# Interface mutations in a minibinder against Cas6/Cmx6

The target is the bacterial type I-MYXAN CRISPR-associated protein Cas6/Cmx6, modeled with this sequence: MRMYSPEWEAIKDFEHIAKFREIQFDLSGFELPQDHGYALFEALARHLPWLRELPEAGVHPVHGAPSGRNANLVINRRVKLVLRLPIERIAEAHALQGRSIDPGAGELLIGAVKEKPLTPFATLYAHFVDLGSIDEAAFIEAARRELEAMDIRAGLIPGKRRDMHTPNGVIGGFSLMLHDISLLQSLTVQERGLGLHRGYGCGIFVPHKSIKEVGGG

The starting design is an 88-residue minibinder: DFKEEIEKVIKELLKELGLEEGEYELGLLAYKNEKGAQAVIVIVFDPENEILYSMIIIKTPDGEIKVDSDLDPEDEKKLLKLAKKRVQ

Structure prediction before any mutation:
Amino acid sequence: MRMYSPEWEAIKDFEHIAKFREIQFDLSGFELPQDHGYALFEALARHLPWLRELPEAGVHPVHGAPSGRNANLVINRRVKLVLRLPIERIAEAHALQGRSIDPGAGELLIGAVKEKPLTPFATLYAHFVDLGSIDEAAFIEAARRELEAMDIRAGLIPGKRRDMHTPNGVIGGFSLMLHDISLLQSLTVQERGLGLHRGYGCGIFVPHKSIKEVGGG
Amino acid sequence: DFKEEIEKVIKELLKELGLEEGEYELGLLAYKNEKGAQAVIVIVFDPENEILYSMIIIKTPDGEIKVDSDLDPEDEKKLLKLAKKRVQ
């Protein structure tokens, strides 16, 4: 039986109390669109209507291998559906187990469920951050302002320019890596995110391998 | 130091779990609180940067080792045993 140690609880609660957890599901089927944030959210919200009223709830992008022949990702056994939710909503989200969803390229079956705490880490990555700009300099300034409003110090490395299609238009932004984040600030960033559209998979930060400089830099 | 010893422990554990070098990458974050407790957070990434395992190993000011992880109970016991043996 797993138990928190007194020392771990003291560290986790010393200056911060986690309010979010992750719920992870096995996901089976053949494929989904590469551009799936909107359609995936809508498919999930049909089963969990309260998602539409919780902008802080996150639906992680689903990761898969490009098919090579169309704009779809191929689903294998390692692909998971992950939601980041307020703790009080986790029990209700179990209702997804056994349901089918169609995020745009056919039916997917939601399988076995596992709950996980947020894991603090000094290097975090978000696949897509929507800060209202496709200009990289403006994007960085907006990210810095949001982090400063949370009293967070971090290095920022913007990455790939990205687009997401919705019925109301195209959402634009960038991937973003944050590094050199303190342990407690890491939890704050993961719970709050940056920018808009947590439900479409935007602004959701996860631990990422540390950046190591080769040859100084 | 504590971080380096825990890294060795984790690599040994992962080998026992059937993970070869090259099938994972480790992320380690070490810190020490004002009371002298030390902790190492370990995240085991697959090649696509998905998390396979996460764990924390704590050394209390008294030198006692404690662990918390998403490992199966038997594997968590192995982690604890290896950490105690190597760091004490």
């Amino acid at each position: 039986m797993r138990m928190y140690s007194p020392e771990w609880e003291a560290i986790k609660d010393f200056e911060h109390i986690a309010k979010f957890r992750e719920i992870q599901f096995d996901l089976s089927g053949f494929e989904l669109p590469q551009d799936h944030g909107y359609a995936l959210f809508e498919a999930l919200a049909r089963h969990l209507p309260w998602l539409r009223e919780l902008p802080e709830a996150g639906v992680h992008p689903v990761h898969g291998a490009p098919s090579g022949r169309n704009a779809n990702l191929v689903i294998n056994r390692r692909v998971k559906l992950v939601l980041r939710l307020p703790i009080e909503r986790i029990a209700e989200a179990h209702a997804l187990q056994g349901r089918s969803i169609d995020p745009g390229a056919g039916e997917l079956l939601i399988g076995a469920v596992k709950e996980k705490p947020l894991t603090p880490f000094a290097t975090l990555y978000a696949h897509f951050v929507d800060l209202g700009s496709i200009d990289e300099a403006a994007f960085i300034e907006a990210a810095r302002r949001e982090l400063e409003a949370m009293d967070i110090r971090a290095g920022l490395i913007p990455g790939k320019r990205r687009d997401m299609h919705t019925p109301n238009g195209v959402i634009g932004g960038f991937s973003l890596m944050l590094h050199d984040i303190s342990l407690l600030q890491s939890l704050t960033v993961q719970e709050r995110g940056l920018g808009l559209h947590r439900g479409y998979g935007c602004g959701i930060f996860v631990p990422h391998k540390s950046i190591k400089e080769v040859g100084g830099g | 130091d504590f971080k380096e010893e825990i890294e060795k422990v984790i690599k040994e554990l992962l080998k026992e779990l059937g993970l070869e070098e090259g099938e994972y990458e480790l992320g380690l974050l070490a810190y020490k609180n004002e009371k002298g407790a030390q902790a190492v957070i370990v995240i085991v990434f697959d090649p696509e940067n998905e998390i396979l395992y996460s764990m924390i190993i704590i050394k209390t000011p008294d030198g006692e080792i404690k662990v918390d992880s998403d490992l199966d109970p038997e594997d968590e016991k192995k982690l604890l045993k290896l950490a105690k043996k190597r760091v004490q």

The site consists mainly of two target loops, T119–A122 and P207–K209, with helical residues including W8, I11 and L183. The starting binder presents a β-sheet to this surface, placing L29, I41 and I43 against the first loop and E25 and F45 against the second. All structures and effects on binding are computed estimates that have not been tested experimentally. Each variant is made from and compared with the incumbent, the best design so far.

## 1. I43M/F45R

The double mutation I43M/F45R scores far below the starting design. On binder strand 2, I43 originally packs against target T119, F121 and P207, and F45 against target P207, H208 and K209. The variant cannot be placed reliably, and this comparison does not separate the two mutations.

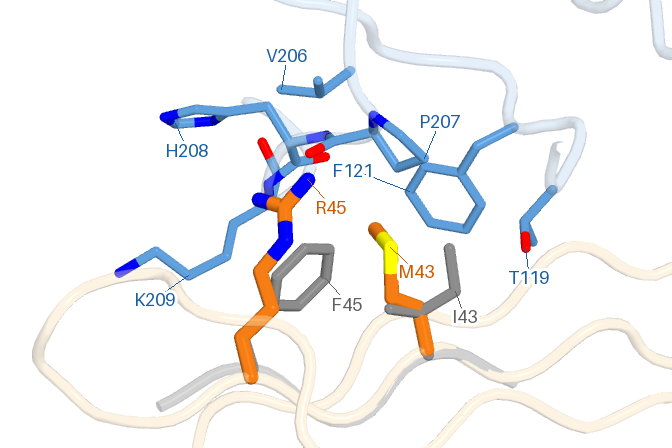
I43M/F45R is overlaid on the earlier pose near target F121 and V206–K209, with old side chains gray, new ones orange and target residues blue. Throughout, dashed lines are the polar contacts of just the one model drawn; a bond that most other predictions lack is treated as absent in the text.

## 2. L28I/I43A

L28I/I43A scores level with the incumbent and is not kept. Binder position 28 loses a marginal contact with target F121, while A43 retains only F121 of the isoleucine's partners. The binder shifts, bringing N33, A37 and A39 onto target W8 and taking K66 off target E7. The new packing may offset the smaller side chain.

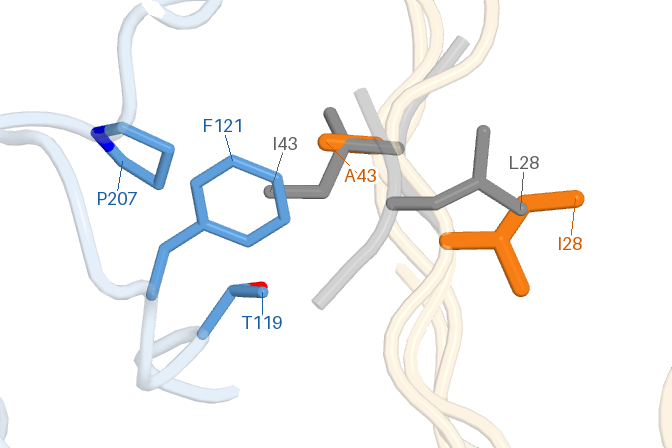
L28I/I43A is shown with target T119, F121 and P207.

## 3. G27M

With G27M, the design scores below the incumbent. The strand 1 glycine only grazes target F121, and the methionine variant has no dependable pose. There may be too little room for a long side chain here.

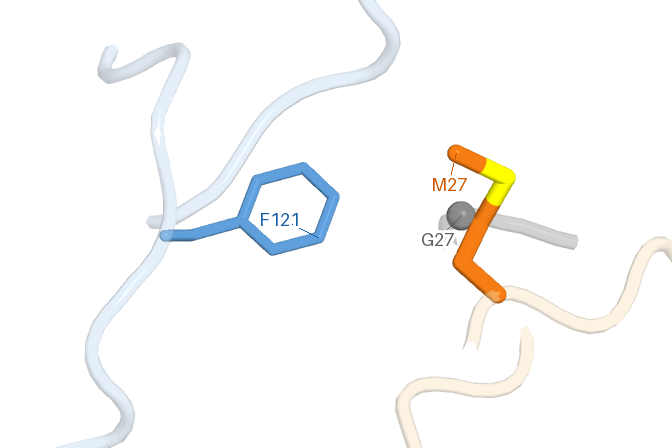
G27M is shown beside target F121.

## 4. I43T

I43T scores below the incumbent. Threonine keeps the β-branch but offers a hydroxyl and less nonpolar surface to target T119, F121 and P207. That may suit this largely hydrophobic patch poorly, although the variant's placement is too uncertain to tell.

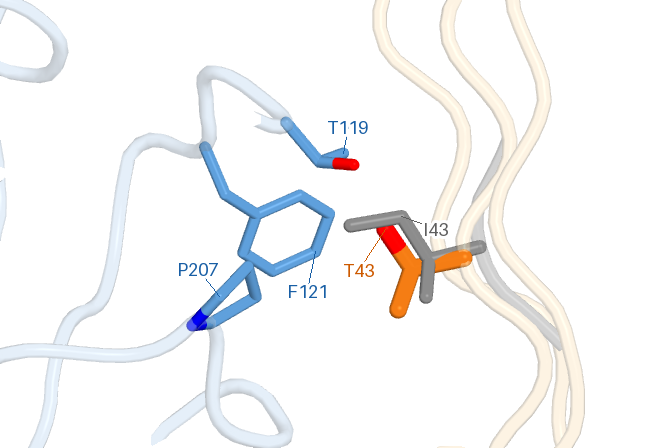
I43T appears with target T119, F121 and P207.

## 5. P47F

P47F scores about the same as the incumbent, which stays. Either residue in this binder loop only brushes target K209. Binder S54 gains packing and a hydrogen bond with target T119, without evident net benefit.

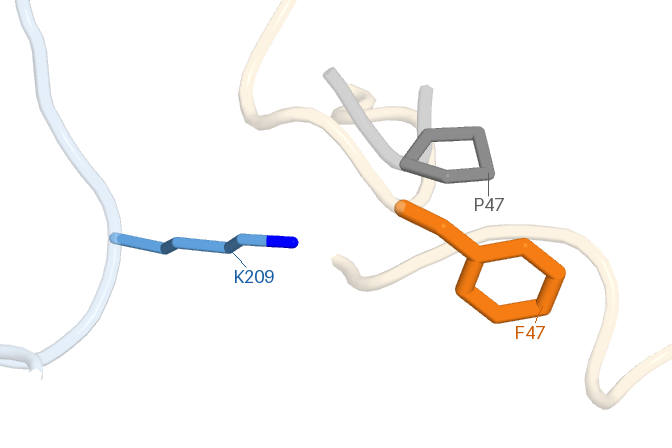
P47F is drawn next to target K209.

## 6. I41M

The I41M variant scores below the incumbent. The strand 2 isoleucine rests on target P120, whereas methionine leaves the binding mode unresolved. A compact, branched residue may support the strand and fit the proline better than a flexible one.

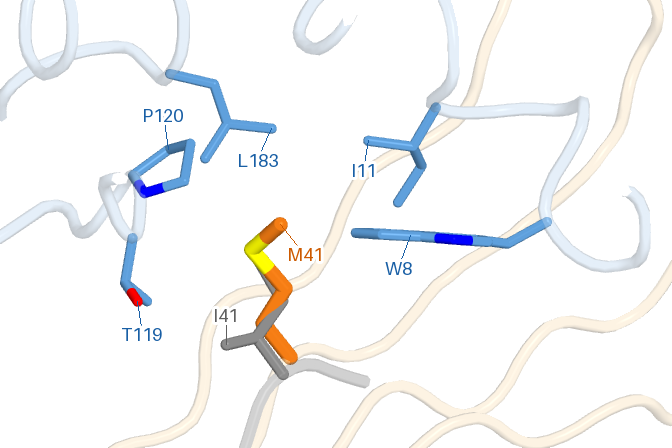
I41M is shown among target W8, I11, T119, P120 and L183.

## 7. F45R

Alone, F45R scores far below the incumbent. A flexible cation replaces the ring lying along target P207, H208 and K209, and no reliable pose emerges. Lost packing and positive charge beside the lysine are plausible causes. This mutation could by itself account for variant 1.

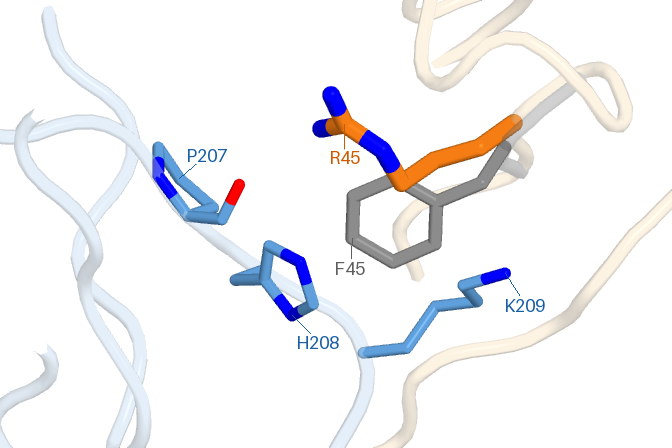
F45R is overlaid on the earlier pose beside target P207, H208 and K209.

## 8. L29E

L29E scores above the starting design and becomes the incumbent. On strand 1, glutamate preserves the leucine's packing against target F121 and A122 and adds a hydrogen bond to the A122 backbone, which probably helps anchor the sheet. Binder Y31 also gains contacts with target W8 and K12 and a hydrogen bond to the target D13 backbone.

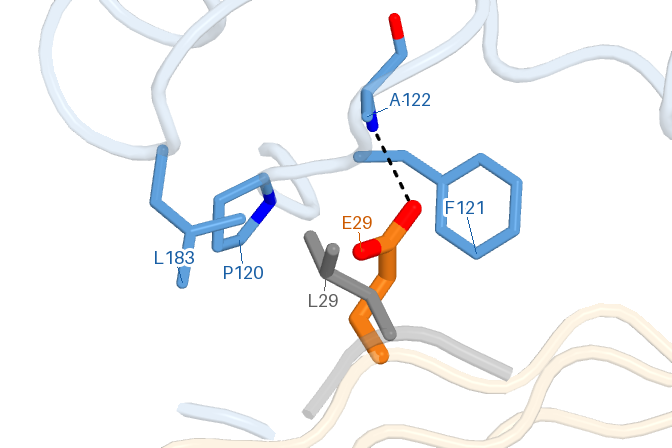
L29E is shown with target P120, F121, A122 and L183.

## 9. I51V/D68R

I51V/D68R scores above the incumbent, and both mutations are carried forward. Binder loop residue V51 meets target P207, which I51 no longer held steadily after L29E. On strand 4, D68 contacted target R2, M3 and S5; R68 instead lies against target E15 and hydrogen-bonds to the K12 backbone.

The pose shifts: binder N33 and A37 reach target W8, binder S54 hydrogen-bonds to target T119, and binder Y31 loses its recent gains. Neither mutation can be credited alone.

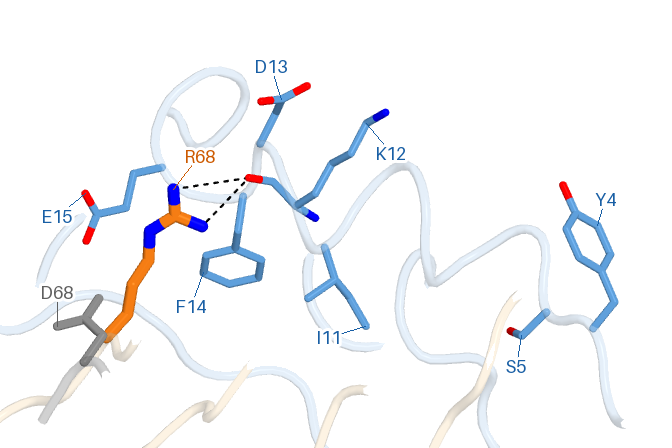
D68R is shown with target Y4, S5 and I11–E15.

## 10. I43H

I43H drops the score far below the incumbent's. Histidine still touches target T119, F121 and P207, but binder S54 loses its hydrogen bond to T119. A flat, polar ring presumably fits this patch less well than isoleucine.

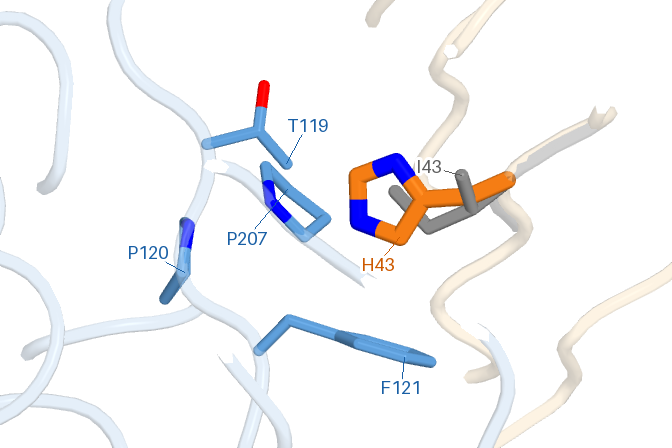
I43H appears with target T119, P120, F121 and P207.

## 11. E34D/I43N

The pair E34D/I43N scores below the incumbent. Binder loop position 34 gives up a faint contact with target Y4. N43 keeps only target P207, and the bond from binder S54 to target T119 disappears. Reduced nonpolar packing at 43 would agree with I43T, but its effect is not isolated.

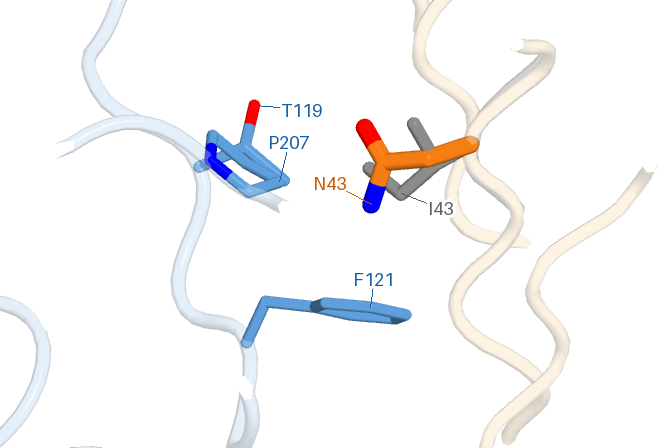
I43N is drawn with target T119, F121 and P207.

## 12. E50Q

E50Q leaves the score essentially unchanged and is not retained. Both side chains in this binder loop lie against target H63. Glutamine adds a hydrogen bond to it, which may do little more than replace bonds to water.

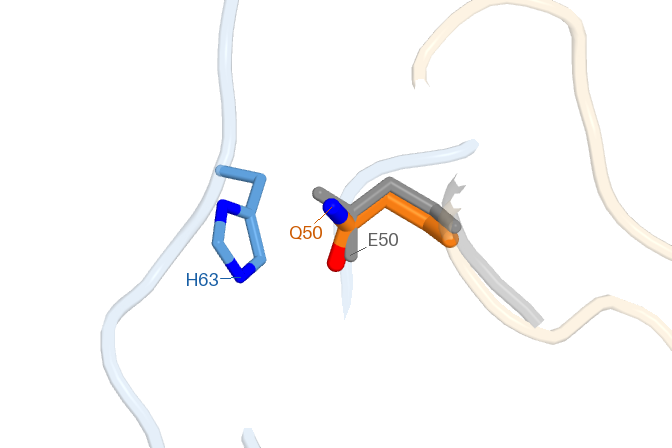
E50Q is shown beside target H63.

## 13. S54H

S54H scores far below the incumbent. Like serine, histidine on strand 3 packs against and hydrogen-bonds to target T119, but binder D70 loses contact with target K116. The larger ring may crowd the interface, though the contacts hardly explain so large a drop.

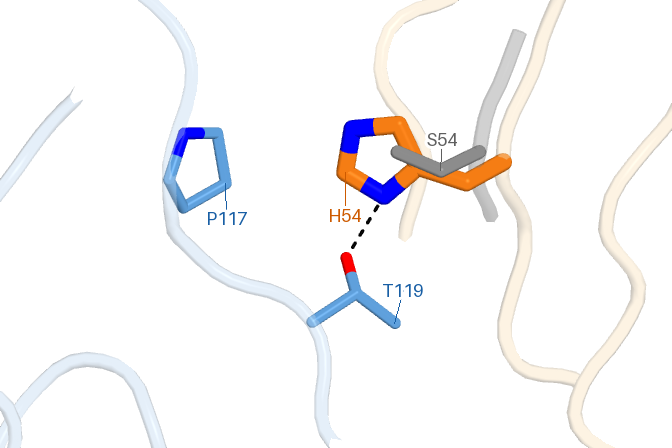
S54H appears with target P117 and T119.

## 14. E50H

E50H scores above the incumbent and replaces it. Histidine rests against target H63, as glutamate did, so the contacts leave the gain unexplained. Ring-to-ring packing is one possibility, since removing the charge with glutamine made no clear difference.

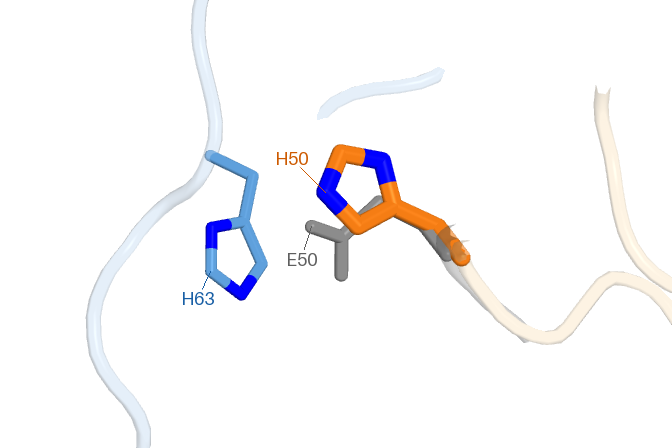
E50H is drawn next to target H63.

## 15. F45W

F45W scores on a par with the incumbent, so phenylalanine stays. Tryptophan covers the same target residues, P207–K209, while reaching F121 and hydrogen-bonding to the P207 backbone. Binder N49 loses contact with target H208, perhaps cancelling these additions.

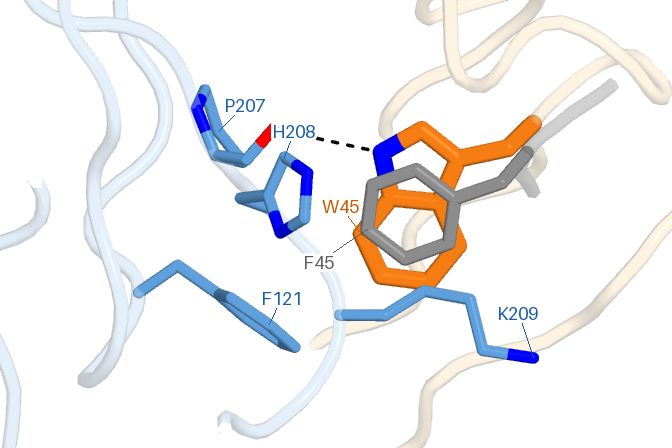
F45W is shown with target F121 and P207–K209.

## 16. F45R

In the current background, F45R again scores far below the incumbent. Arginine leaves target P207–K209 and only skims F121. As the pose shifts, binder E25 loses its packing and salt bridge with target K209, and binder N49 parts from target H208. The aromatic ring appears to support neighboring contacts too.

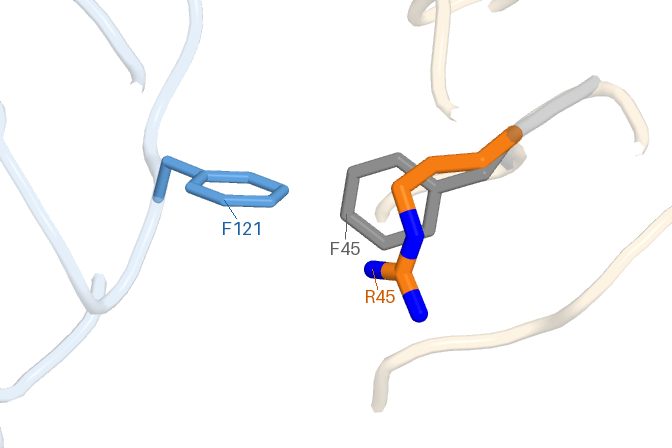
F45R is shown near target F121, with the old binder overlaid on the new pose.

## 17. I43L

The I43L variant scores far below the incumbent. Leucine retains target T119, F121 and P207, and binder N49 gains a hydrogen bond to the target K209 backbone. However, binder I41, V51 and I56 lose contact with target L183, P207 and T119, respectively. Because the two residues are isomers, the position of the branch probably matters to the surrounding fit.

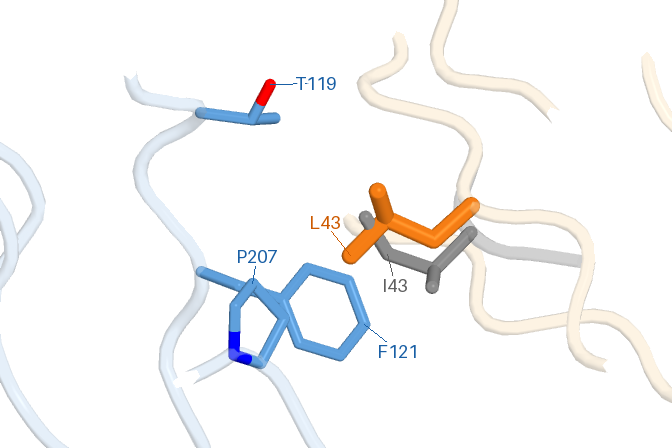
I43L appears with target T119, F121 and P207.

## 18. E29D/F45M

Together, E29D/F45M score below the incumbent. The shorter D29 keeps target F121 but loses both packing and the backbone hydrogen bond at A122, while M45 keeps target H208 and K209 but loses P207. Binder I41 gains target F121, and binder I56 loses target T119. Either mutation, or both, could be responsible.

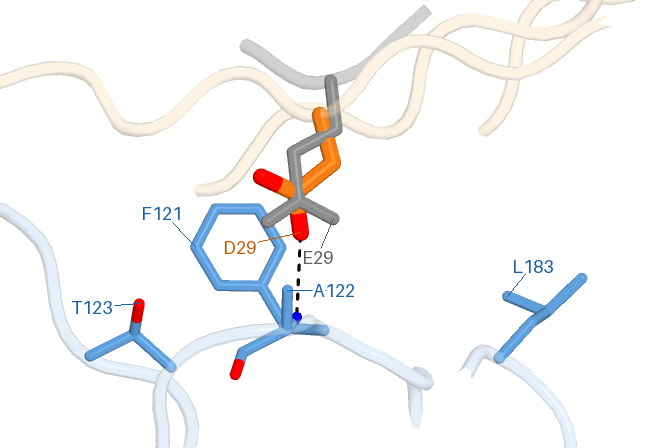
E29D is shown with target F121, A122, T123 and L183.

## Final design and target preferences

The best design is variant 14, which carries L29E/E50H/I51V/D68R and scores far above the start, with a confidently predicted interface.

Its sequence is: DFKEEIEKVIKELLKELGLEEGEYELGLEAYKNEKGAQAVIVIVFDPENHVLYSMIIIKTPDGEIKVRSDLDPEDEKKLLKLAKKRVQ

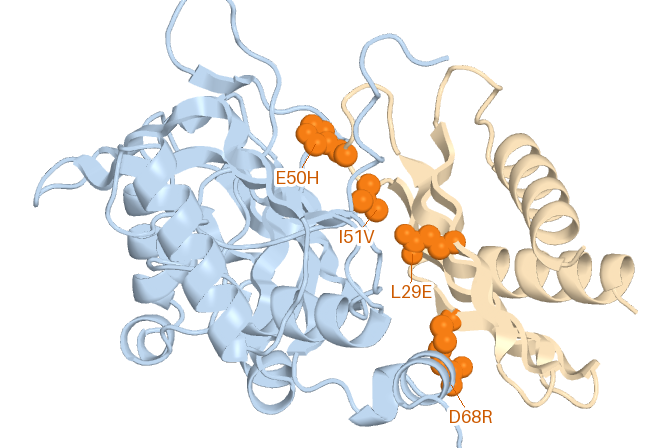
The final complex shows the target in pale blue, the binder in pale orange and side chains that differ from the start as orange spheres.

The predictions favor a sheet with a closely fitted nonpolar center: binder I41 on target P120 and L183, I43 among target T119, F121 and P207, and phenylalanine or tryptophan at 45 along target P207–K209.

Around this center, they favor glutamate at binder position 29 to reach the target A122 backbone, histidine at 50 against target H63, and serine over histidine at 54 beside target T119. Binder V51 and R68 are supported only as a pair. The final model also has binder N33, A37 and A39 against target W8, and salt bridges from binder E25 and D72 to target K209 and K114, respectively, although no variant alters these positions.

The predictions disfavor arginine at binder position 45, methionine at 27 or 41, and threonine, histidine or even leucine at 43. Alanine at 43 is tolerated in the one setting examined, with L28I and a shifted pose. Side-chain shape appears to matter as much as hydrophobicity on this surface, and an added hydrogen bond does not by itself ensure better predicted binding.